User: The target is a sce7726 family protein from Pseudomonadota, possibly just one domain of it, and the binder is a nanobody.

Target sequence: MRKTKIDSSTADMEIRSALHKKIIKNHQKGNDTLIINELGLAHGRNRIDVAVLDKHIHGYEIKSSKDTLARLSGQLNEYKKSLQKLTIVTAENHLAEILNNTPVWCGVTLAIKGPRGGITFKTIRRALLNPSADAFSIAHLLWRNETLQILKNNGINGHDLSGARKSLYLKLVDLLTINELVSNIKLYFRAREDWRVDLQPFENDD

Starting nanobody: QVQLVESGGGLVQAGGSLRLSCAASGSSVSTLGLGWYRQAPGKQRELVAAILVGVPSVYADSVKGRFTLSRDNAKNTVYLQMNSLKPEDTAVYYCNVLEDPRYWGQGTQVTVSS

Predicted starting complex, target first:
Amino acid sequence: MRKTKIDSSTADMEIRSALHKKIIKNHQKGNDTLIINELGLAHGRNRIDVAVLDKHIHGYEIKSSKDTLARLSGQLNEYKKSLQKLTIVTAENHLAEILNNTPVWCGVTLAIKGPRGGITFKTIRRALLNPSADAFSIAHLLWRNETLQILKNNGINGHDLSGARKSLYLKLVDLLTINELVSNIKLYFRAREDWRVDLQPFENDD
Amino acid sequence: QVQLVESGGGLVQAGGSLRLSCAASGSSVSTLGLGWYRQAPGKQRELVAAILVGVPSVYADSVKGRFTLSRDNAKNTVYLQMNSLKPEDTAVYYCNVLEDPRYWGQGTQVTVSS
């Protein structure tokens, strides 16, 4: 494959690097921000390119000039369940199609390669809170043992802690507000020693 | 708070032209990313053209080469020039801010007869 595309296209790796630098710089001032690469959603059926956990779970999906948008509809269906905010970071060639095929709450950011080769970003559509965010789907970010510990910490006794992972998530979302759930997810994600390897590109968690 | 009012719709024969206007108040069109959207009966609203700040305008494939955006800062208005109109362009056309397109006006009806 030749990397000599000249039409203002930007390779996925350049956009990822610039996005990480911008996110890290903007959030380094607060010690309460967690940045996760390739976060698995729906027990690894989908992965979001970058997740930023601050007050909300905010996913960033990168669409470089080399990507197709064939998977976008399916990706959006999964992302809208597990993310409170979503931003598509796109090269110019996809901008019209992305704006047309994403909900109004979904942010759209244009990645622009400048004359000196650096990547800058321009917000085209602001990310809003996802009205369809589903606390049950968000709970699936937690491992079973983490879910058990949260239930115990919130006064659920041992008799109610038996059962399949699905029933535990249901108890958890019945107990906690979505904000409390996100706070607990951040806590346990910080406690993981190697959170990148707990999910594979395929369905290890199922 | 920006207010946007669409106008310029009407009935036109296929192959004809119309110019739609999006008049803004409460903010300058020179600082706004604005989109023209359309909705035909029974279809979802779709973006057809967007005028951006500091970057080239974008167009849906179905209208490229036929539709052109422009900005008149003195009148605080964005225009959508629609040429070579087809019956498939029949829709209510809306103007909205790209950054936060949650609220919609009445739109302007464009009807293209065969």
């Amino acid at each position: 494959m030749r990397k000599t595309k000249i039409d203002s296209s930007t390779a996925d790796m350049e956009i990822r690097s610039a996005l990480h630098k911008k996110i890290i710089k903007n959030h380094q001032k607060g010690n309460d921000t967690l940045i996760i690469n390739e976060l698995g959603l729906a027990h690894g059926r989908n992965r979001i390119d970058v997740a930023v956990l601050d007050k909300h779970i905010h996913g960033y999906e990168i669409k470089s000039s080399k990507d197709t948008l064939a998977r976008l509809s399916g990706q959006l269906n999964e992302y809208k369940k597990s993310l409170q905010k979503l931003t598509i970071v796109t090269a110019e060639n996809h901008l019209a199609e992305i704006l047309n095929n994403t909900p109004v709450w979904c942010g759209v950011t244009l990645a622009i390669k400048g004359p000196r080769g650096g990547i800058t970003f321009k917000t085209i559509r602001r990310a809003l809170l996802n009205p369809s965010a589903d606390a049950f789907s968000i709970a699936h970010l937690l491992w079973r043992n983490e879910t058990l510990q949260i239930l115990k910490n919130n006064g659920i006794n041992g008799h109610d802690l038996s059962g399949a992972r699905k029933s535990l998530y249901l108890k958890l979302v019945d107990l906690l507000t979505i904000n409390e759930l996100v706070s607990n997810i951040k806590l346990y994600f910080r406690a993981r020693e190697d959170w990148r390897v707990d999910l594979q590109p395929f369905e290890n968690d199922d | 708070q920006v207010q946007l009012v669409e106008s310029g719709g009407g009935l036109v024969q296929a192959g004809g032209s119309l110019r739609l206007s999006c008049a803004a108040s409460g903010s300058s069109v020179s600082t706004l990313g604005l989109g023209w959207y359309r909705q035909a009966p029974g279809k979802q609203r779709e973006l057809v053209a967007a005028i951006l700040v500091g970057v080239p305008s974008v167009y849906a494939d179905s209208v490229k080469g036929r539709f052109t955006l422009s900005r008149d800062n003195a009148k605080n208005t964005v225009y959508l020039q629609m040429n070579s109109l087809k019956p498939e362009d029949t829709a209510v056309y809306y103007c909205n801010v790209l950054e936060d397109p949650r609220y919609w006006g009445q739109g302007t009806q464009v009807t293209v007869s065969s």

How does this design sit?

Expert: The structures and outcomes here are all model-based predictions, untested by experiment. Numbering is sequential along each chain, with no antibody scheme.

CDR3 runs along a target strand. Binder E99 makes backbone-to-backbone hydrogen bonds with target I124 and R126, while binder D100 forms a salt bridge with that arginine. In CDR2, binder V53 hydrogen-bonds to target K122. Framework L47 rests on a target helix at L99 and makes a backbone hydrogen bond with target N100.

User: The first round makes L52Y, V55I and V58F in CDR2. The original residues lie against target I124, graze L110 and rest on A96, respectively. Does predicted affinity rise or fall?

Expert: It falls sharply, and no reliable pose emerges. The aromatic rings may be too bulky, but no single mutation can be blamed.

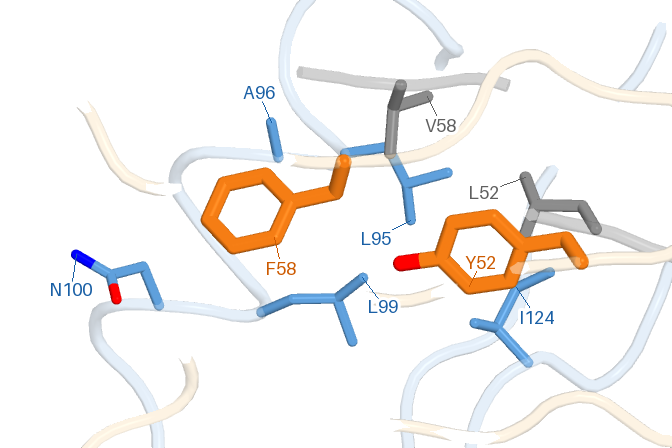
V58F and L52Y near target L95, A96, L99, N100 and I124, with old side chains gray, new ones orange and target residues blue. Here and below, any dashes link polar atoms that lie close in one sampled model; some don't hold up in repeat predictions, and the text doesn't count them.

User: Next are L98V, E99M and D100A. L98 leans on target I124, E99 pairs with the strand, and D100 bridges to target R126. Is the target held more firmly?

Expert: No, far less firmly in the model, which cannot place the binder with confidence. Alanine cannot form the salt bridge and valine has less reach than leucine, so both could contribute.

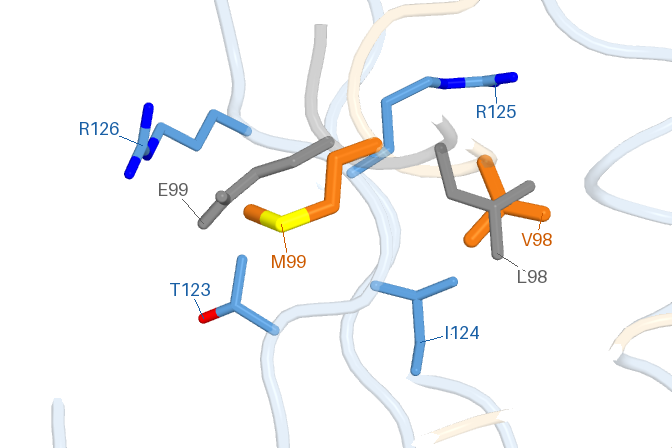
E99M and L98V beside target T123, I124, R125 and R126.

User: P56V and Y59F alter residues that only brush target E92 and A96, and R102K alters one lying against target L128. Do they compromise binding?

Expert: Yes, predicted binding suffers badly, and the pose becomes uncertain. The old contacts do not explain so large an effect.

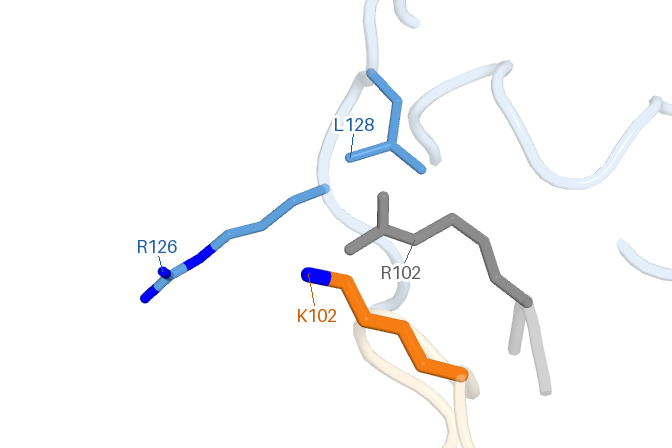
R102K near target R126 and L128.

User: Now G33D and Y59R. G33, in CDR1, has no consistent contact, and Y59 grazes target A96. Is this a gain-of-affinity pair?

Expert: Yes, predicted affinity improves greatly, and this variant becomes the current lead. D33 forms a salt bridge with target K122, while R59 still only grazes target A96. The new charge pair is the likely cause, though the mutations are not tested separately.

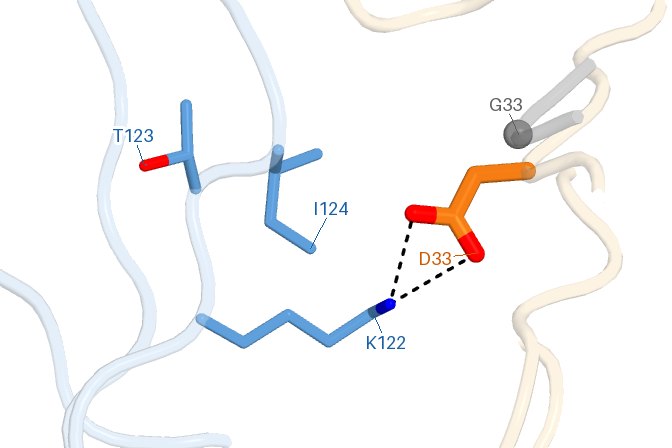
G33D beside target K122, T123 and I124.

User: In the current lead, V55 sits against target I112 and P101 against target R125. Is binding lost with V55H and P101M?

Expert: Yes, computed binding declines steeply. H55 touches target E92, L110 and I112, and M101 stays against target R125, so the contacts offer no clear explanation. Losing proline's rigidity is one possibility.

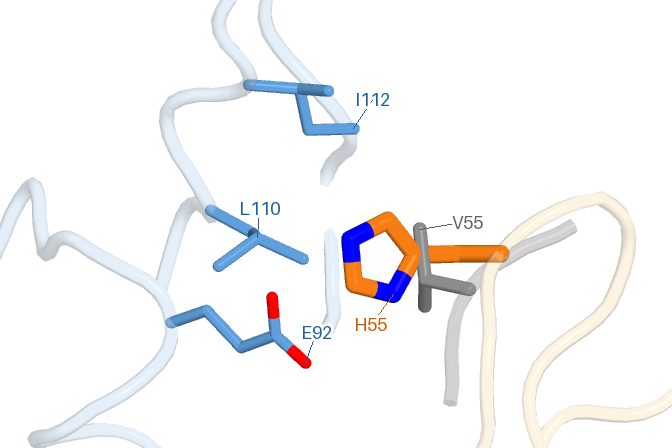
V55H among target E92, L110 and I112.

User: How do D100E, P101E and R102Y affect the favourability of binding? D100 bridges to target R126, P101 rests on target R125, and R102 lies on target L128, close to the like charge of target R126.

Expert: It goes far down in the prediction. E100 and Y102 make no lasting contact. Binder E101 and E99 gain salt bridges to target R125 and R126, respectively, but E99 loses its backbone pairing. New charge pairs apparently cannot make up for a disrupted strand.

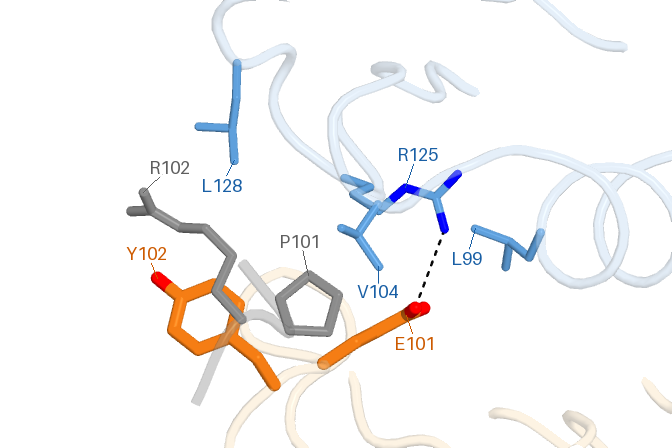
R102Y and P101E near target L99, V104, R125 and L128.

User: P56V and L98Y replace residues that skim target E92 and press on target I124. Does the variant gain or lose affinity?

Expert: It is predicted to lose a great deal, with no dependable pose. Tyrosine may crowd leucine's place, although P56V could also be responsible.

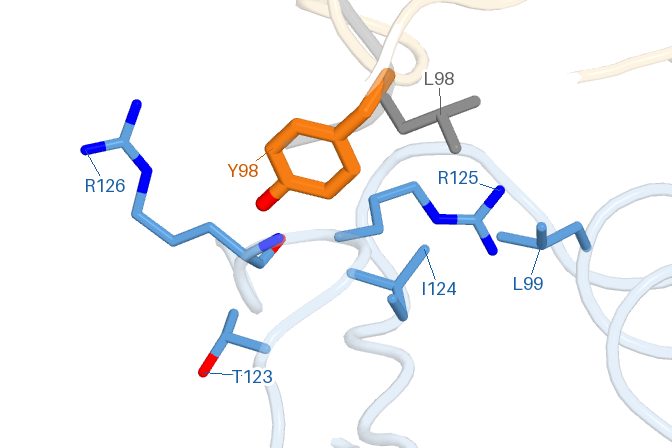
L98Y, overlaid on the earlier design's pose, near target L99, T123, I124, R125 and R126.

User: L98W alone changes that same contact with target I124. Does it give a firmer grip than the current lead?

Expert: No, the modelled grip is much weaker, and the binder finds no convincing position. This time the mutation is isolated. Since variants with valine and tyrosine also fare poorly, the site probably suits leucine's particular size and shape.

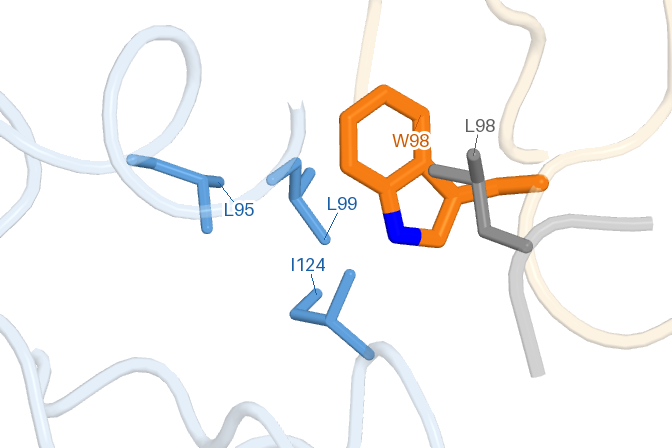
L98W near target L95, L99 and I124.

User: D33 bridges to target K122, and V58 rests on target L95. Do D33Y and V58Y harm binding?

Expert: Yes, severely in the prediction, leaving no trustworthy pose. Tyrosine removes the negative charge facing the lysine, and a ring at binder position 58 may crowd the helix.

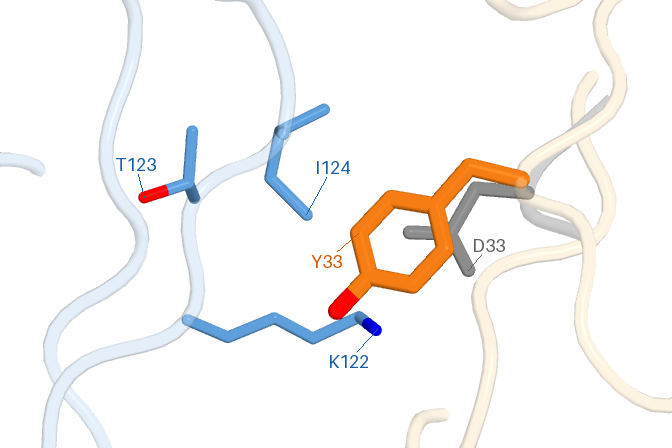
D33Y, overlaid on the earlier design's pose, beside target K122, T123 and I124.

User: E99W and P101Q change the residue paired with target I124 and R126 and the one against target R125. Do they raise affinity?

Expert: No, they greatly reduce predicted affinity. W99 only skims target I124 and R125, and Q101 target V104 and R125. Backbone pairing and the binder's D100 salt bridge both disappear, suggesting that CDR3 no longer seats properly.

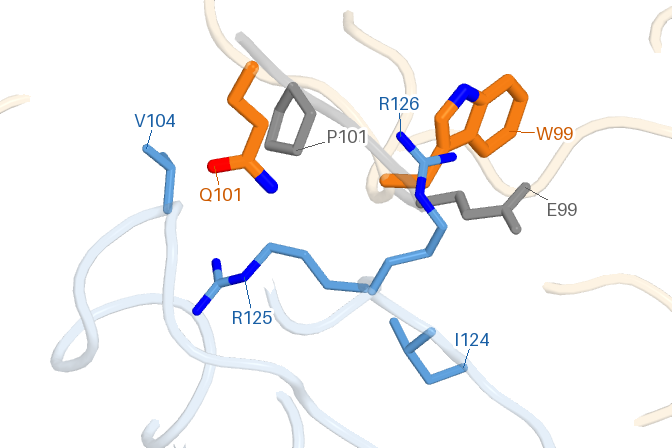
E99W and P101Q near target V104, I124, R125 and R126.

User: E99T changes only the strand-pairing residue. Is binding lost?

Expert: Yes, modelled binding drops heavily. T99 merely brushes target I124, R125 and R126, without the backbone bonds, and binder P101 comes off target R125. The side chain seems to influence whether the backbone can pair, and a short polar one may offer too little support.

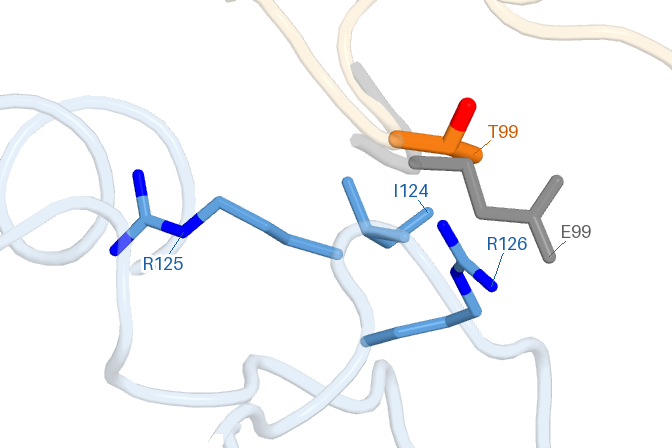
E99T beside target I124, R125 and R126.

User: What do V55R, R59W and E99W do to the favourability of binding? V55 contacts target I112, R59 grazes target A96, and E99 pairs with the strand.

Expert: The predicted favourability plunges, and the pose is unresolved. Arginine may suit the hydrophobic contact poorly, and W99 appears in an earlier weak variant, but their effects cannot be separated.

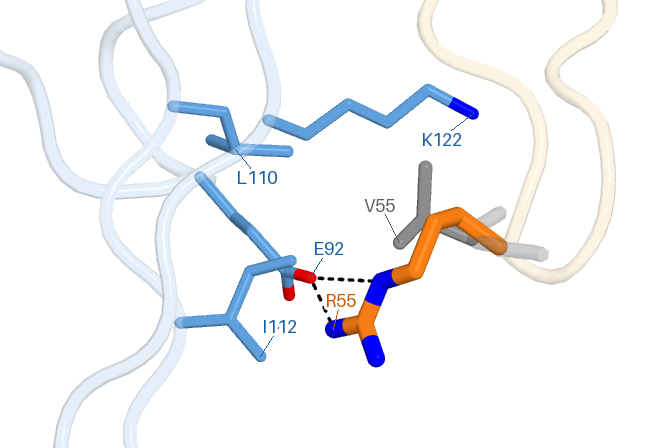
V55R near target E92, L110, I112 and K122.

User: V58W and P101I replace residues resting on target L95 and R125. Is affinity gained or lost?

Expert: Much is lost, according to the model. W58 lies on target L95 and A96 and hydrogen-bonds to the backbone of target E92, but the pose shifts. I101 has no stable contact, binder E99 unpairs, and binder L47 loses its bond to target N100. The large ring may be accommodated at the expense of those anchors, though removing proline could contribute.

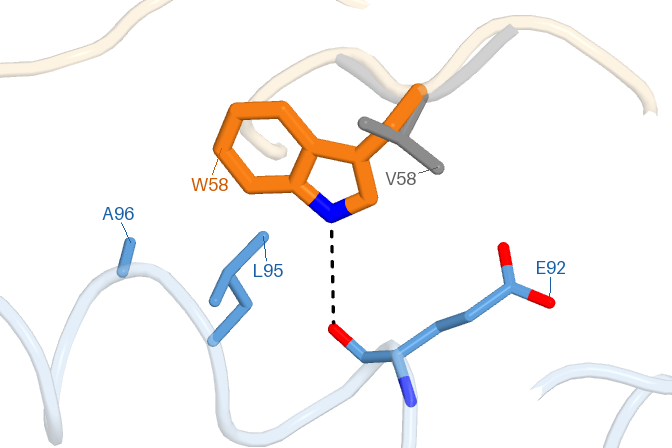
V58W near target E92, L95 and A96, with the old binder overlaid on the new pose.

User: E99I again changes the residue whose backbone bonds to target I124 and R126. Is the target bound more firmly?

Expert: Yes, plainly more firmly in the prediction, making this the current lead. I99 keeps the backbone pairing and adds packing against target T123, R125 and R126. Isoleucine favors strand geometry and can cover the nonpolar stems of arginines. Threonine is also branched, so the extra hydrophobic surface probably matters.

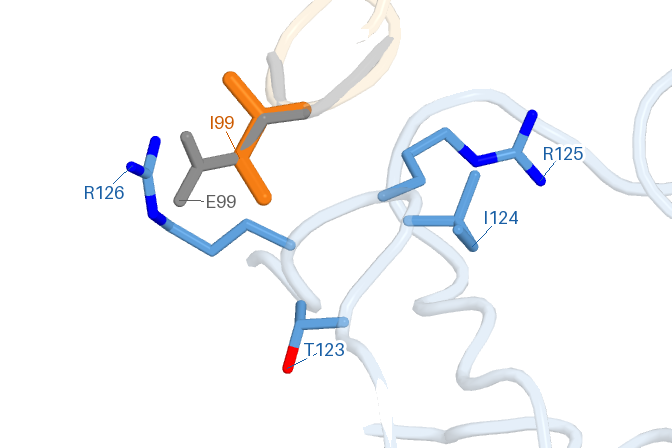
E99I beside target T123, I124, R125 and R126.

User: Next come P56D, V58I and R59S. P56 skims target E92, V58 rests on target L95 and A96, and R59 grazes that alanine. Is binding compromised?

Expert: No, it is a clear predicted improvement, and all three join the current lead. I58 keeps the same helix contacts, perhaps filling the space better. S59 barely reaches target A96, and D56 sits near the like charge of target E92, which would normally be unfavorable. The contacts do not reveal which mutation helps.

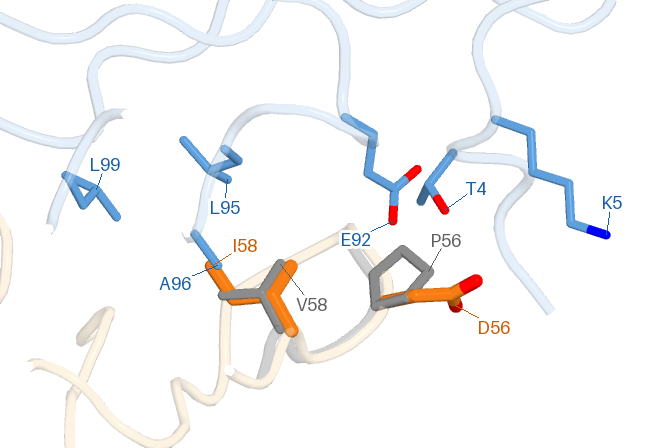
V58I and P56D near target T4, K5, E92, L95, A96 and L99.

User: I99 pairs with and packs along the target strand, and R102 lies on target L128. Do I99Y and R102M increase affinity?

Expert: No, predicted affinity is far lower. Y99 touches target T123 and I124 but loses the backbone pairing, and M102 has no persistent contact. The pose shifts, pulling binder P101 off target R125 and binder V55 off target L110. New contacts elsewhere, such as binder L47 on target A96, apparently cannot compensate.

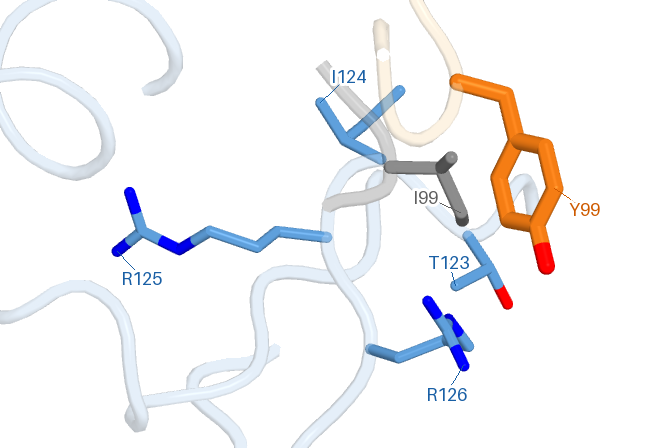
I99Y beside target T123, I124, R125 and R126.

User: Which design is best overall?

Expert: The one carrying G33D, P56D, V58I, R59S and E99I. It is predicted to bind far better than the start, with a confidently modelled interface.

Final nanobody: QVQLVESGGGLVQAGGSLRLSCAASGSSVSTLDLGWYRQAPGKQRELVAAILVGVDSISADSVKGRFTLSRDNAKNTVYLQMNSLKPEDTAVYYCNVLIDPRYWGQGTQVTVSS

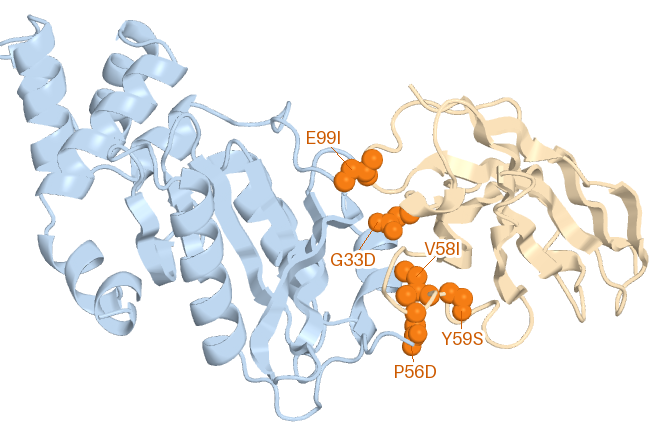
The whole final complex, with the target pale blue, the binder pale orange and side chains that differ from the start as orange spheres.

User: What does this target want from a binder?

Expert: The predictions favor backbone pairing with target I124 and R126, supported by isoleucine at binder position 99 and leucine at 98. They favor aspartates at binder positions 33 and 100, facing target K122 and R126. Binder P101 and R102 are best retained against target R125 and L128, although neither is changed alone.

Elsewhere, they favor aliphatic side chains: binder L47 on target L99, I58 on target L95 and A96, and V55 on target L110. Binder position 59 makes little contact and tolerates different residues.

They argue against aromatic rings at binder positions 58, 98 and 99, though only L98W isolates that effect, and against threonine at 99. Above all, they disfavor trading the strand pairing for new side-chain contacts.